A nanobody against bacterial GrdX, mutation by mutation

Our starting design is a 113-residue nanobody, modelled with its three CDR loops and part of its framework resting against a helix of the bacterial protein GrdX. All structures and outcomes here are computed rather than measured, with changes in binding reflecting how a prediction rates each variant's interface.

The target sequence is: MNKINIITNNPKVCQKYNENYKVTFIEGTYMDVLAITRDFIHKGHELLTHPLSGSIKPNETPYKSILISDQPHTMKMHSLMIIEDSIHTAKKFMEMKKMPKWTESILEDFSEIDYRLLESGIESTKI

The starting nanobody is: DVQLQASGGGSVQAGGSLRLSCVASQNILLLQFMGWYRQVPGSQRERVALIAQAVTSYAGSVEGRFTISRDNAKNSIYLQMNNLKPEDSAVYYCRAVLGQEYWGQGTQVTVSS

Predicted starting complex, target first:
């Protein structure tokens, strides 16, 4: 069992990693992924990636994938501060501008970008 | 509005190399992402490579042979195509996404046996 869990709403991430890692798949929005990640942090899981890492803003892509520790311990205030700030920031972006109506081709590319960003994050935890 | 100018196509024998360039009219740091796509007559465009910040992705058929890169100072992305095969022959297009998609005019790549 690897030392990471994946929280994601991206079906591609689920398909690619479900056999190798614990994957919590969310049938929901970007904000749902953040909120559920916050729930895990309250239970004592540690953030392993920044929830808003990457170039694409919360109001531009529907997909988000986050790494957390596989085992809970004493709640980490550092992780809690980051996830709360991330939720606040994401709400601000969504209030500023609604997500464009993307074609299926663009949505597939956002899904691929999210998957590759997560892959990079996983590789970082192995160092 | 983003204008894209693609270049660098041509004819080459199998095993050869070509380097495609795409110049954007806007600062590419502002774009959600860019990519290279290709199309043969009678088929849909297919993704060849994507680039967003330091994250890249490649179609399986070109992985290990093609490399996408960017030069922020020149507002350009590139596709280095090595070990070219006849099945790589197509019109190659660059695309940029900034609130909507924008396409270049395409550049022809022809790989002969």
């Amino acid at each position: 069992m690897n030392k990471i869990n994946i929280i994601t709403n991206n079906p591609k991430v689920c398909q690619k990693y479900n056999e190798n890692y614990k994957v919590t798949f969310i049938e929901g929005t970007y904000m749902d992924v953040l909120a559920i990640t916050r729930d895990f942090i309250h239970k004592g899981h540690e953030l392993l990636t920044h929830p808003l890492s990457g170039s694409i803003k919360p109001n531009e892509t529907p997909y988000k994938s986050i790494l957390i520790s596989d085992q809970p311990h004493t709640m980490k205030m550092h992780s809690l501060m980051i996830i709360e700030d991330s939720i606040h920031t994401a709400k601000k972006f969504m209030e500023m501008k609604k997500m464009p109506k993307w074609t299926e081709s663009i949505l597939e590319d956002f899904s691929e970008i999210d998957y590759r960003l997560l892959e990079s994050g996983i590789e970082s935890t192995k160092i | 509005d983003v204008q894209l100018q693609a270049s660098g196509g041509g004819s080459v024998q199998a095993g050869g190399s070509l380097r495609l360039s795409c110049v954007a009219s806007q600062n590419i740091l502002l774009l959600q992402f860019m990519g290279w796509y290709r199309q043969v007559p009678g088929s849909q465009r297919e993704r060849v490579a994507l680039i967003a910040q330091a994250v890249t992705s490649y179609a399986g058929s070109v992985e290990g042979r093609f490399t996408i890169s960017r030069d922020n100072a020149k507002n350009s992305i590139y596709l280095q195509m090595n070990n070219l095969k006849p099945e790589d022959s197509a019109v190659y297009y660059c695309r940029a996404v900034l609130g909507q998609e924008y396409w270049g005019q395409g550049t022809q790549v022809t790989v002969s046996s």

Numbering runs sequentially along each chain and follows no antibody scheme. The target helix presents two acidic residues, D109 and E112. The binder's R47 forms salt bridges with both, although it also lies near the target's positively charged K12. Binder R95 and Y37 engage D109, and binder S57 hydrogen-bonds to E112. Beside these acids runs a hydrophobic strip, target I106, F110 and I113, covered by the binder's F33. Off the helix, binder Q32 and Q53 reach the target loop carrying E60 and S55. Each variant is made from the current lead, the best design so far, and compared with it.

We begin with T56F in CDR2, where the threonine only grazes target R116. Predicted affinity is essentially unchanged, and we keep the starting design. The phenylalanine makes the same glancing contact, so its extra surface probably has little to rest against.

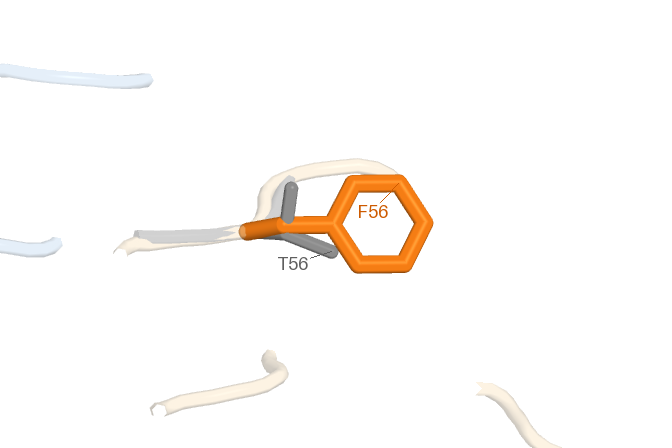
Binder mutation T56F, with the old side chain gray and the new one orange; target residues, blue in close-ups, are too distant to be drawn here. Only one of the repeated predictions is pictured each time, with dashes for its possible hydrogen bonds; the text follows the consensus of the predictions, so the two can differ.

Next we pair L50H with S57H, both in CDR2. The leucine lies against target D109 and E112, while the serine hydrogen-bonds to E112 and touches target R116. This variant is expected to be a far weaker binder. It has no reliable placement on the target. Two rings may crowd the helix, but we cannot separate their effects.

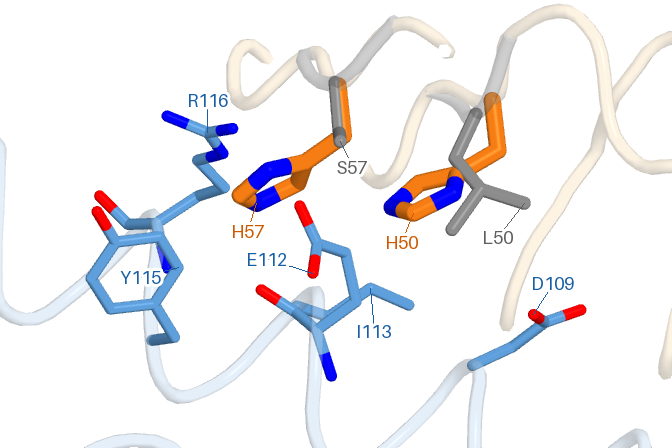
L50H and S57H, laid onto the earlier design's pose, with target D109, E112, I113, Y115 and R116.

L50K alone puts a positive charge where the leucine meets those two target acids. Predicted affinity decreases sharply, and no dependable binding pose emerges. The charges look complementary, but binder R47 and R95 already serve this patch, and a partly buried lysine may cost more than it returns.

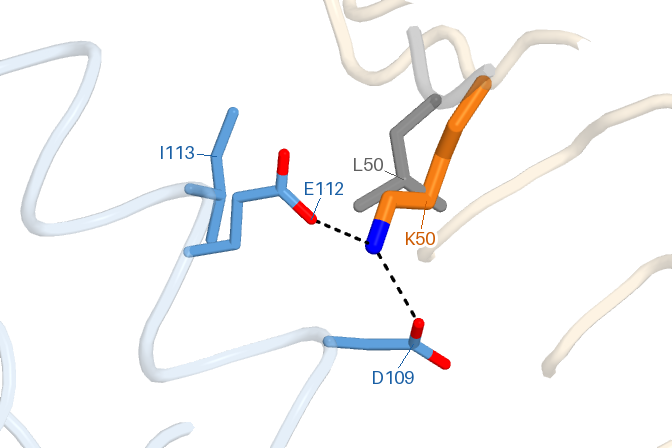
L50K beside target D109, E112 and I113.

Now L50S shortens the same side chain, and V97G removes the CDR3 valine that touches target W102. The result is a much poorer predicted binder, with no trustworthy pose to inspect. Both mutations take away hydrophobic surface, and either could be responsible.

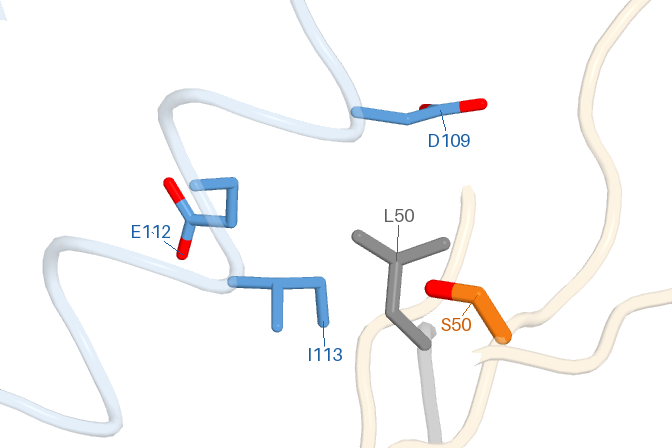
L50S with target D109, E112 and I113.

F33H changes the CDR1 ring that covers target I106, D109, F110 and I113, and S57R replaces the serine beside target E112 and R116. Together they are expected to reduce affinity greatly. The nanobody's position becomes uncertain. Histidine may be too polar for the hydrophobic strip, or arginine too large for the serine's place.

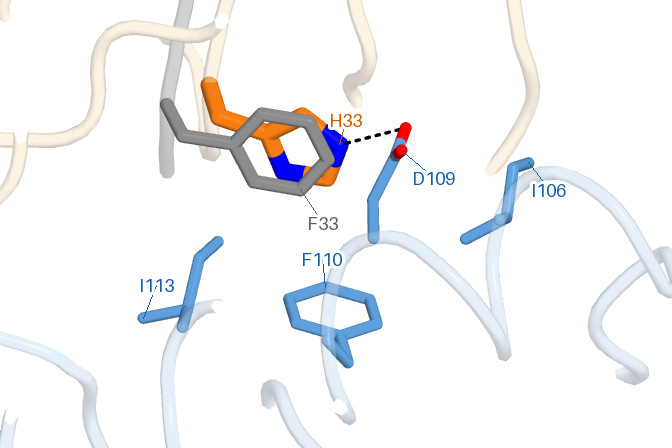
F33H among target I106, D109, F110 and I113.

In CDR3, R95P replaces an arginine that forms a salt bridge with target D109. Predicted affinity decreases. Proline makes no lasting contact with the target, and although binder R47 is no longer close to target K12, that relief apparently cannot make up for the lost bridge. Proline may also strain the base of the loop.

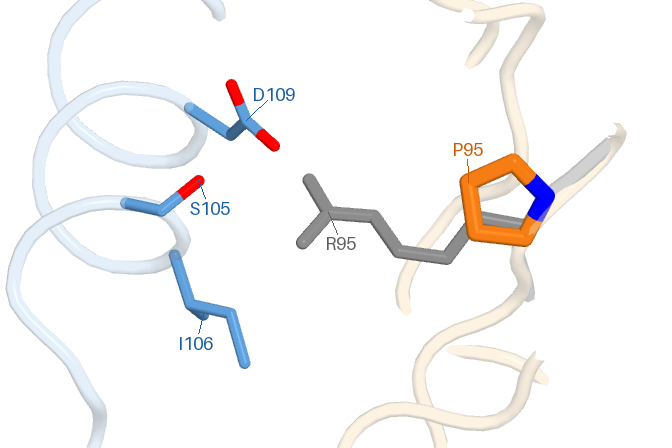
R95P near target S105, I106 and D109.

L50F exchanges the leucine over target D109 and E112 for a larger, aromatic side chain. We get a far poorer predicted binder. The ring touches target E112 and I113 but leaves D109, and binder R47 again loses its proximity to target K12. Hydrophobicity alone seems insufficient here, and shape probably matters too.

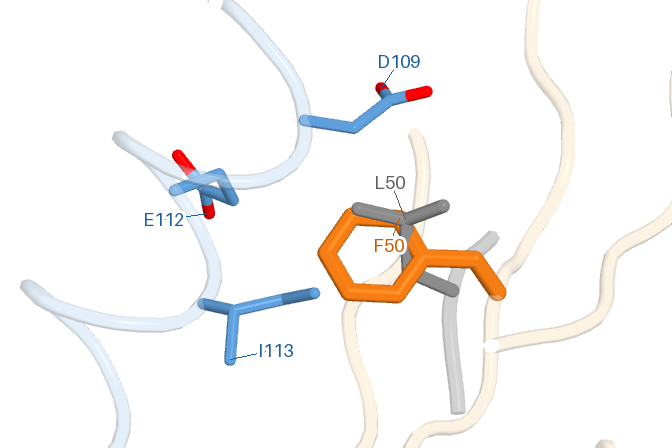
L50F next to target D109, E112 and I113.

With L50P, proline takes the leucine's place against the target acids. Predicted affinity falls steeply, and the complex has no convincing arrangement. Proline may disturb the binder's strand, but the simplest inference across these substitutions is that leucine's size and nonpolar character both suit the site. The starting design is still the current lead.

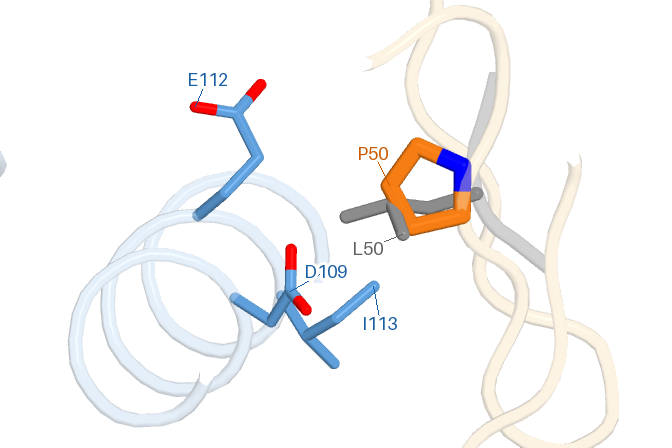
L50P alongside target D109, E112 and I113.

Consider Q53G in CDR2 together with E101D in CDR3. The glutamine rests on target S55, and the glutamate on target I106. This variant is expected to be a stronger binder, and it becomes the current lead. G53 makes a backbone hydrogen bond to S55, D101 keeps the I106 contact, and binder Q32 now also reaches target W102. Glycine may let CDR2 settle closer, though this comparison cannot credit either mutation alone.

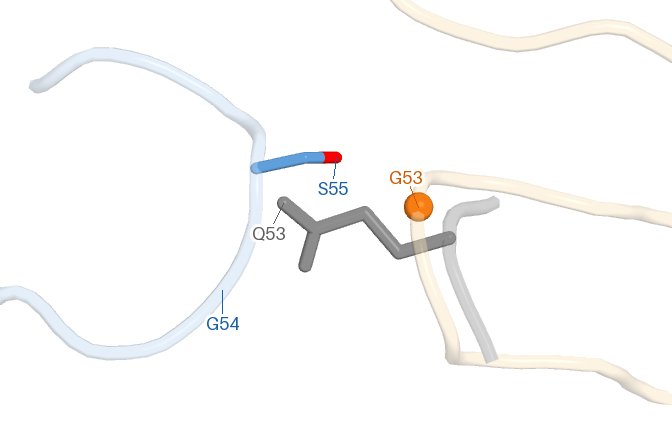
Q53G beside target G54 and S55.

From there, Q32R replaces the CDR1 glutamine that hydrogen-bonds to target E60 and touches target W102 and F110, while G53Q restores glutamine beside target S55. The pair is expected to reduce affinity substantially. R32 forms a salt bridge with E60, but sits against the target's positive K57 and leaves both aromatic rings. Q53 hydrogen-bonds to S55. Elsewhere, binder F33 loses target I106, and binder R47 loses its bridge to target E112. Repulsion and lost contacts plausibly outweigh the new charge pair.

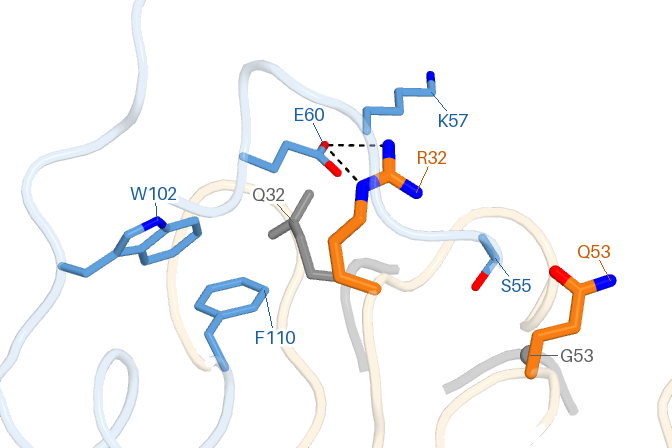
Q32R and G53Q with target S55, K57, E60, W102 and F110.

L31F changes a CDR1 leucine that has no consistent contact with the target. Predicted affinity increases, so F31 joins G53 and D101 in the current lead. The phenylalanine has no consistent contact either, which leaves the gain unexplained by the interface. An effect on the shape of CDR1 is one possibility.

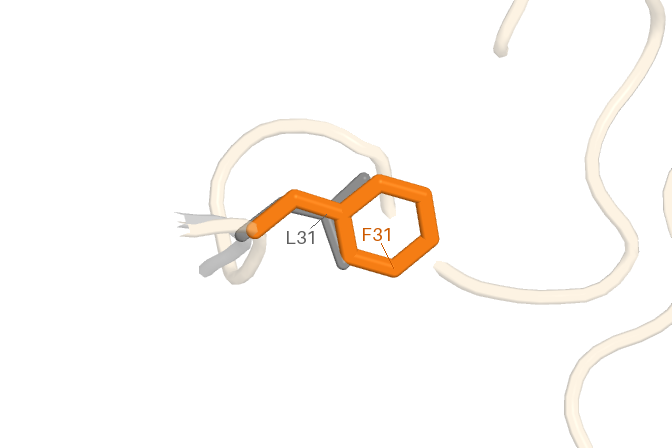
L31F, with no target residue near enough to be drawn.

Now we combine S57I and R95K. In the current lead, the serine hydrogen-bonds to target E112 and R116, and the arginine bridges to target D109 and hydrogen-bonds to target S105. This variant is expected to bind much more weakly. I57 lies against target E112, I113 and R116 without hydrogen bonds, and K95 keeps the bridge but loses S105. Binder L50 slips off E112 and binder V55 off R116. Binder A52 gains a backbone hydrogen bond to target S55, and R47 is no longer near target K12, but these apparently do not compensate. Either mutation could drive the loss.

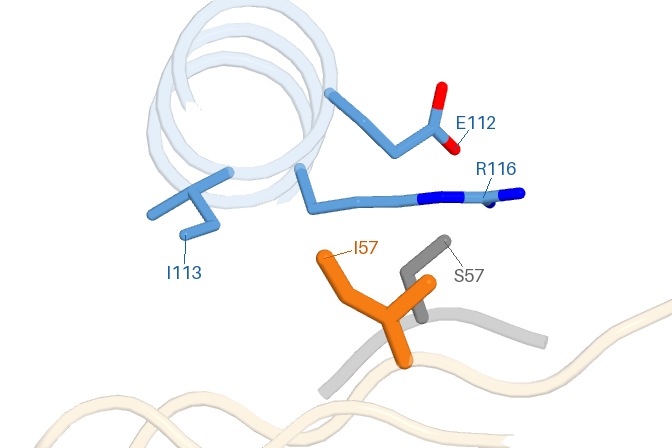
S57I with target E112, I113 and R116.

Q32M puts a nonpolar side chain of similar length where glutamine meets target E60, W102 and F110. It gives a poorer predicted binder. Methionine touches the same residues but lacks the hydrogen bond to E60, which suggests that glutamine's amide contributes something packing cannot supply.

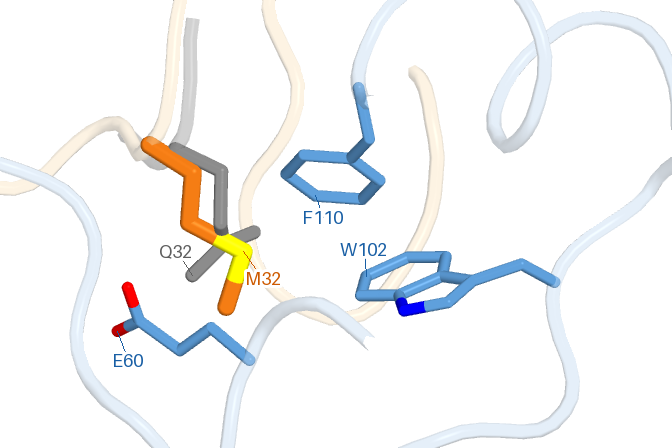
Q32M among target E60, W102 and F110.

S57T and V97I each add one carbon. The serine bonds to target E112 and R116, and the valine sits against target W102 and I106. Predicted affinity goes down. Both new residues preserve those contacts, but binder L50 loses its contact with E112. Extra bulk at one or both sites may nudge the surfaces out of register.

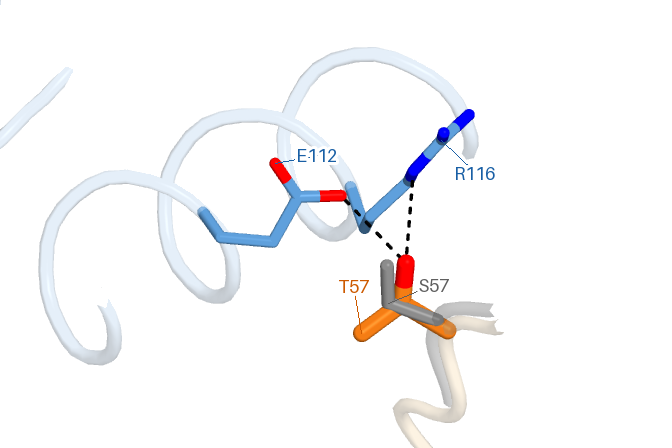
S57T beside target E112 and R116.

F33Y adds a hydroxyl to the ring lying over target I106, D109, F110 and I113. The mutation is expected to enhance affinity, and we carry it forward. Tyrosine gives up I106, keeps the other contacts and hydrogen-bonds to D109. It probably suits this boundary because its ring can cover hydrophobic surface while its hydroxyl engages the acid.

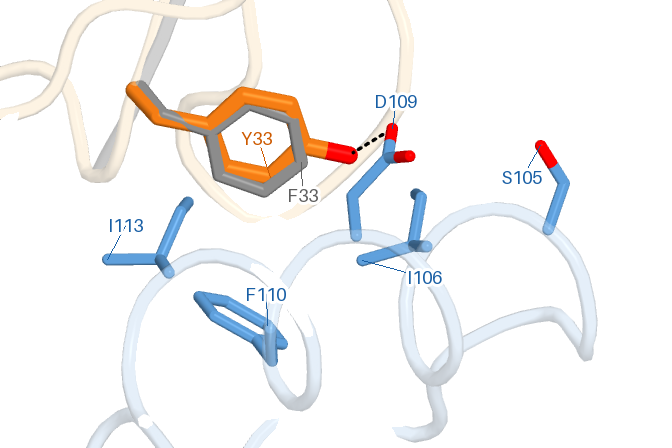
F33Y with target S105, I106, D109, F110 and I113.

On this new lead, S57A removes the hydroxyl from a serine that hydrogen-bonds to target E112 and touches target R116. Predicted affinity holds about level, and the current lead keeps its serine. Alanine still touches both residues without the hydrogen bond, so small size may matter more here than polarity.

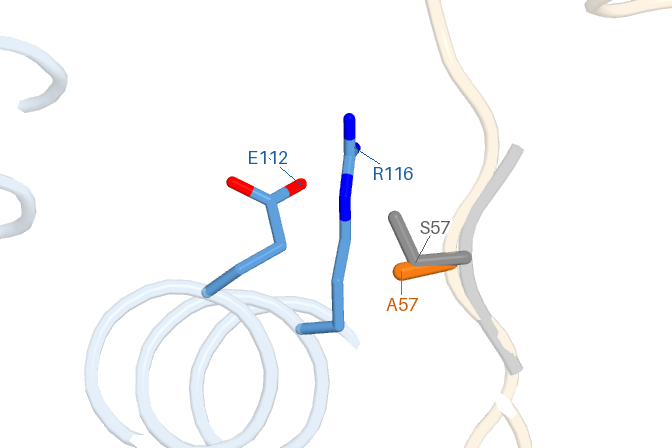
S57A next to target E112 and R116.

A52V enlarges the CDR2 alanine that rests on target I113. The variant is expected to be a weaker binder, and we leave it behind. Valine still touches I113, but neighbouring binder G53 loses its backbone hydrogen bond to target S55. The branched side chain probably holds the loop slightly away.

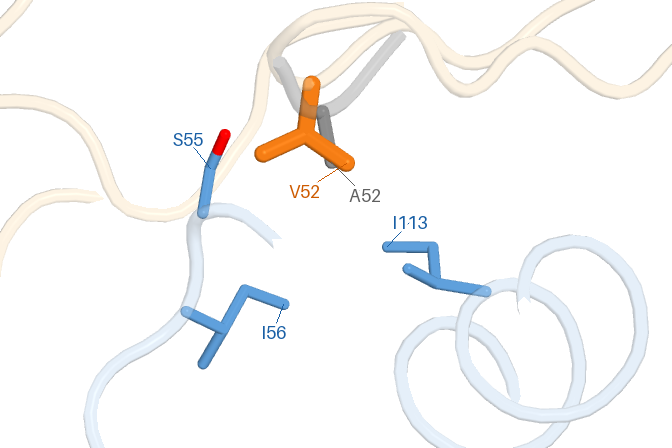
A52V near target S55, I56 and I113.

The best design overall carries L31F, F33Y, Q53G and E101D. It is expected to be a far stronger binder than the starting nanobody, and its interface is predicted with confidence.

Its sequence is: DVQLQASGGGSVQAGGSLRLSCVASQNILLFQYMGWYRQVPGSQRERVALIAGAVTSYAGSVEGRFTISRDNAKNSIYLQMNNLKPEDSAVYYCRAVLGQDYWGQGTQVTVSS

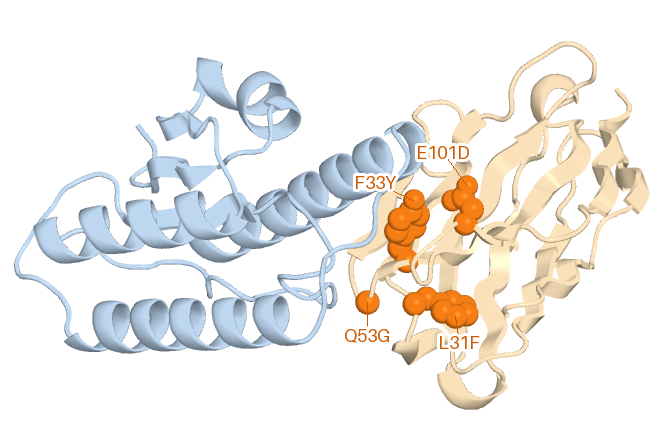
The whole final complex, with the target pale blue, the binder pale orange and the side chains that differ from the start as orange spheres.

So what does GrdX want from a binder? The predictions favor surrounding target D109 with charged and hydrogen-bonding partners: arginines at binder positions 47 and 95, and tyrosines at 33 and 37. R47 also pairs with target E112, although neither it nor Y37 is varied here. Alongside these, they favor nonpolar cover, with the ring of binder Y33 on target F110 and I113, binder V97 on target W102 and I106, and binder V55 on target R116 and L117. At binder position 50, leucine is preferred to every replacement tried.

Toward the target loop, the predictions favor glutamine at binder position 32, which hydrogen-bonds to target E60 while touching the nearby aromatic rings. They also favor a compact CDR2, with alanine at 52, serine or alanine at 57, and glycine at 53, whose gain is seen only together with D101. Phenylalanine at binder position 31 helps for reasons the contacts do not reveal. The changes to avoid, on these predictions, are replacing binder L50, removing the salt bridge at 95, giving up the amide at 32, and adding bulk at 52. Larger residues at 57 also look unfavorable, though each is tried only alongside another mutation.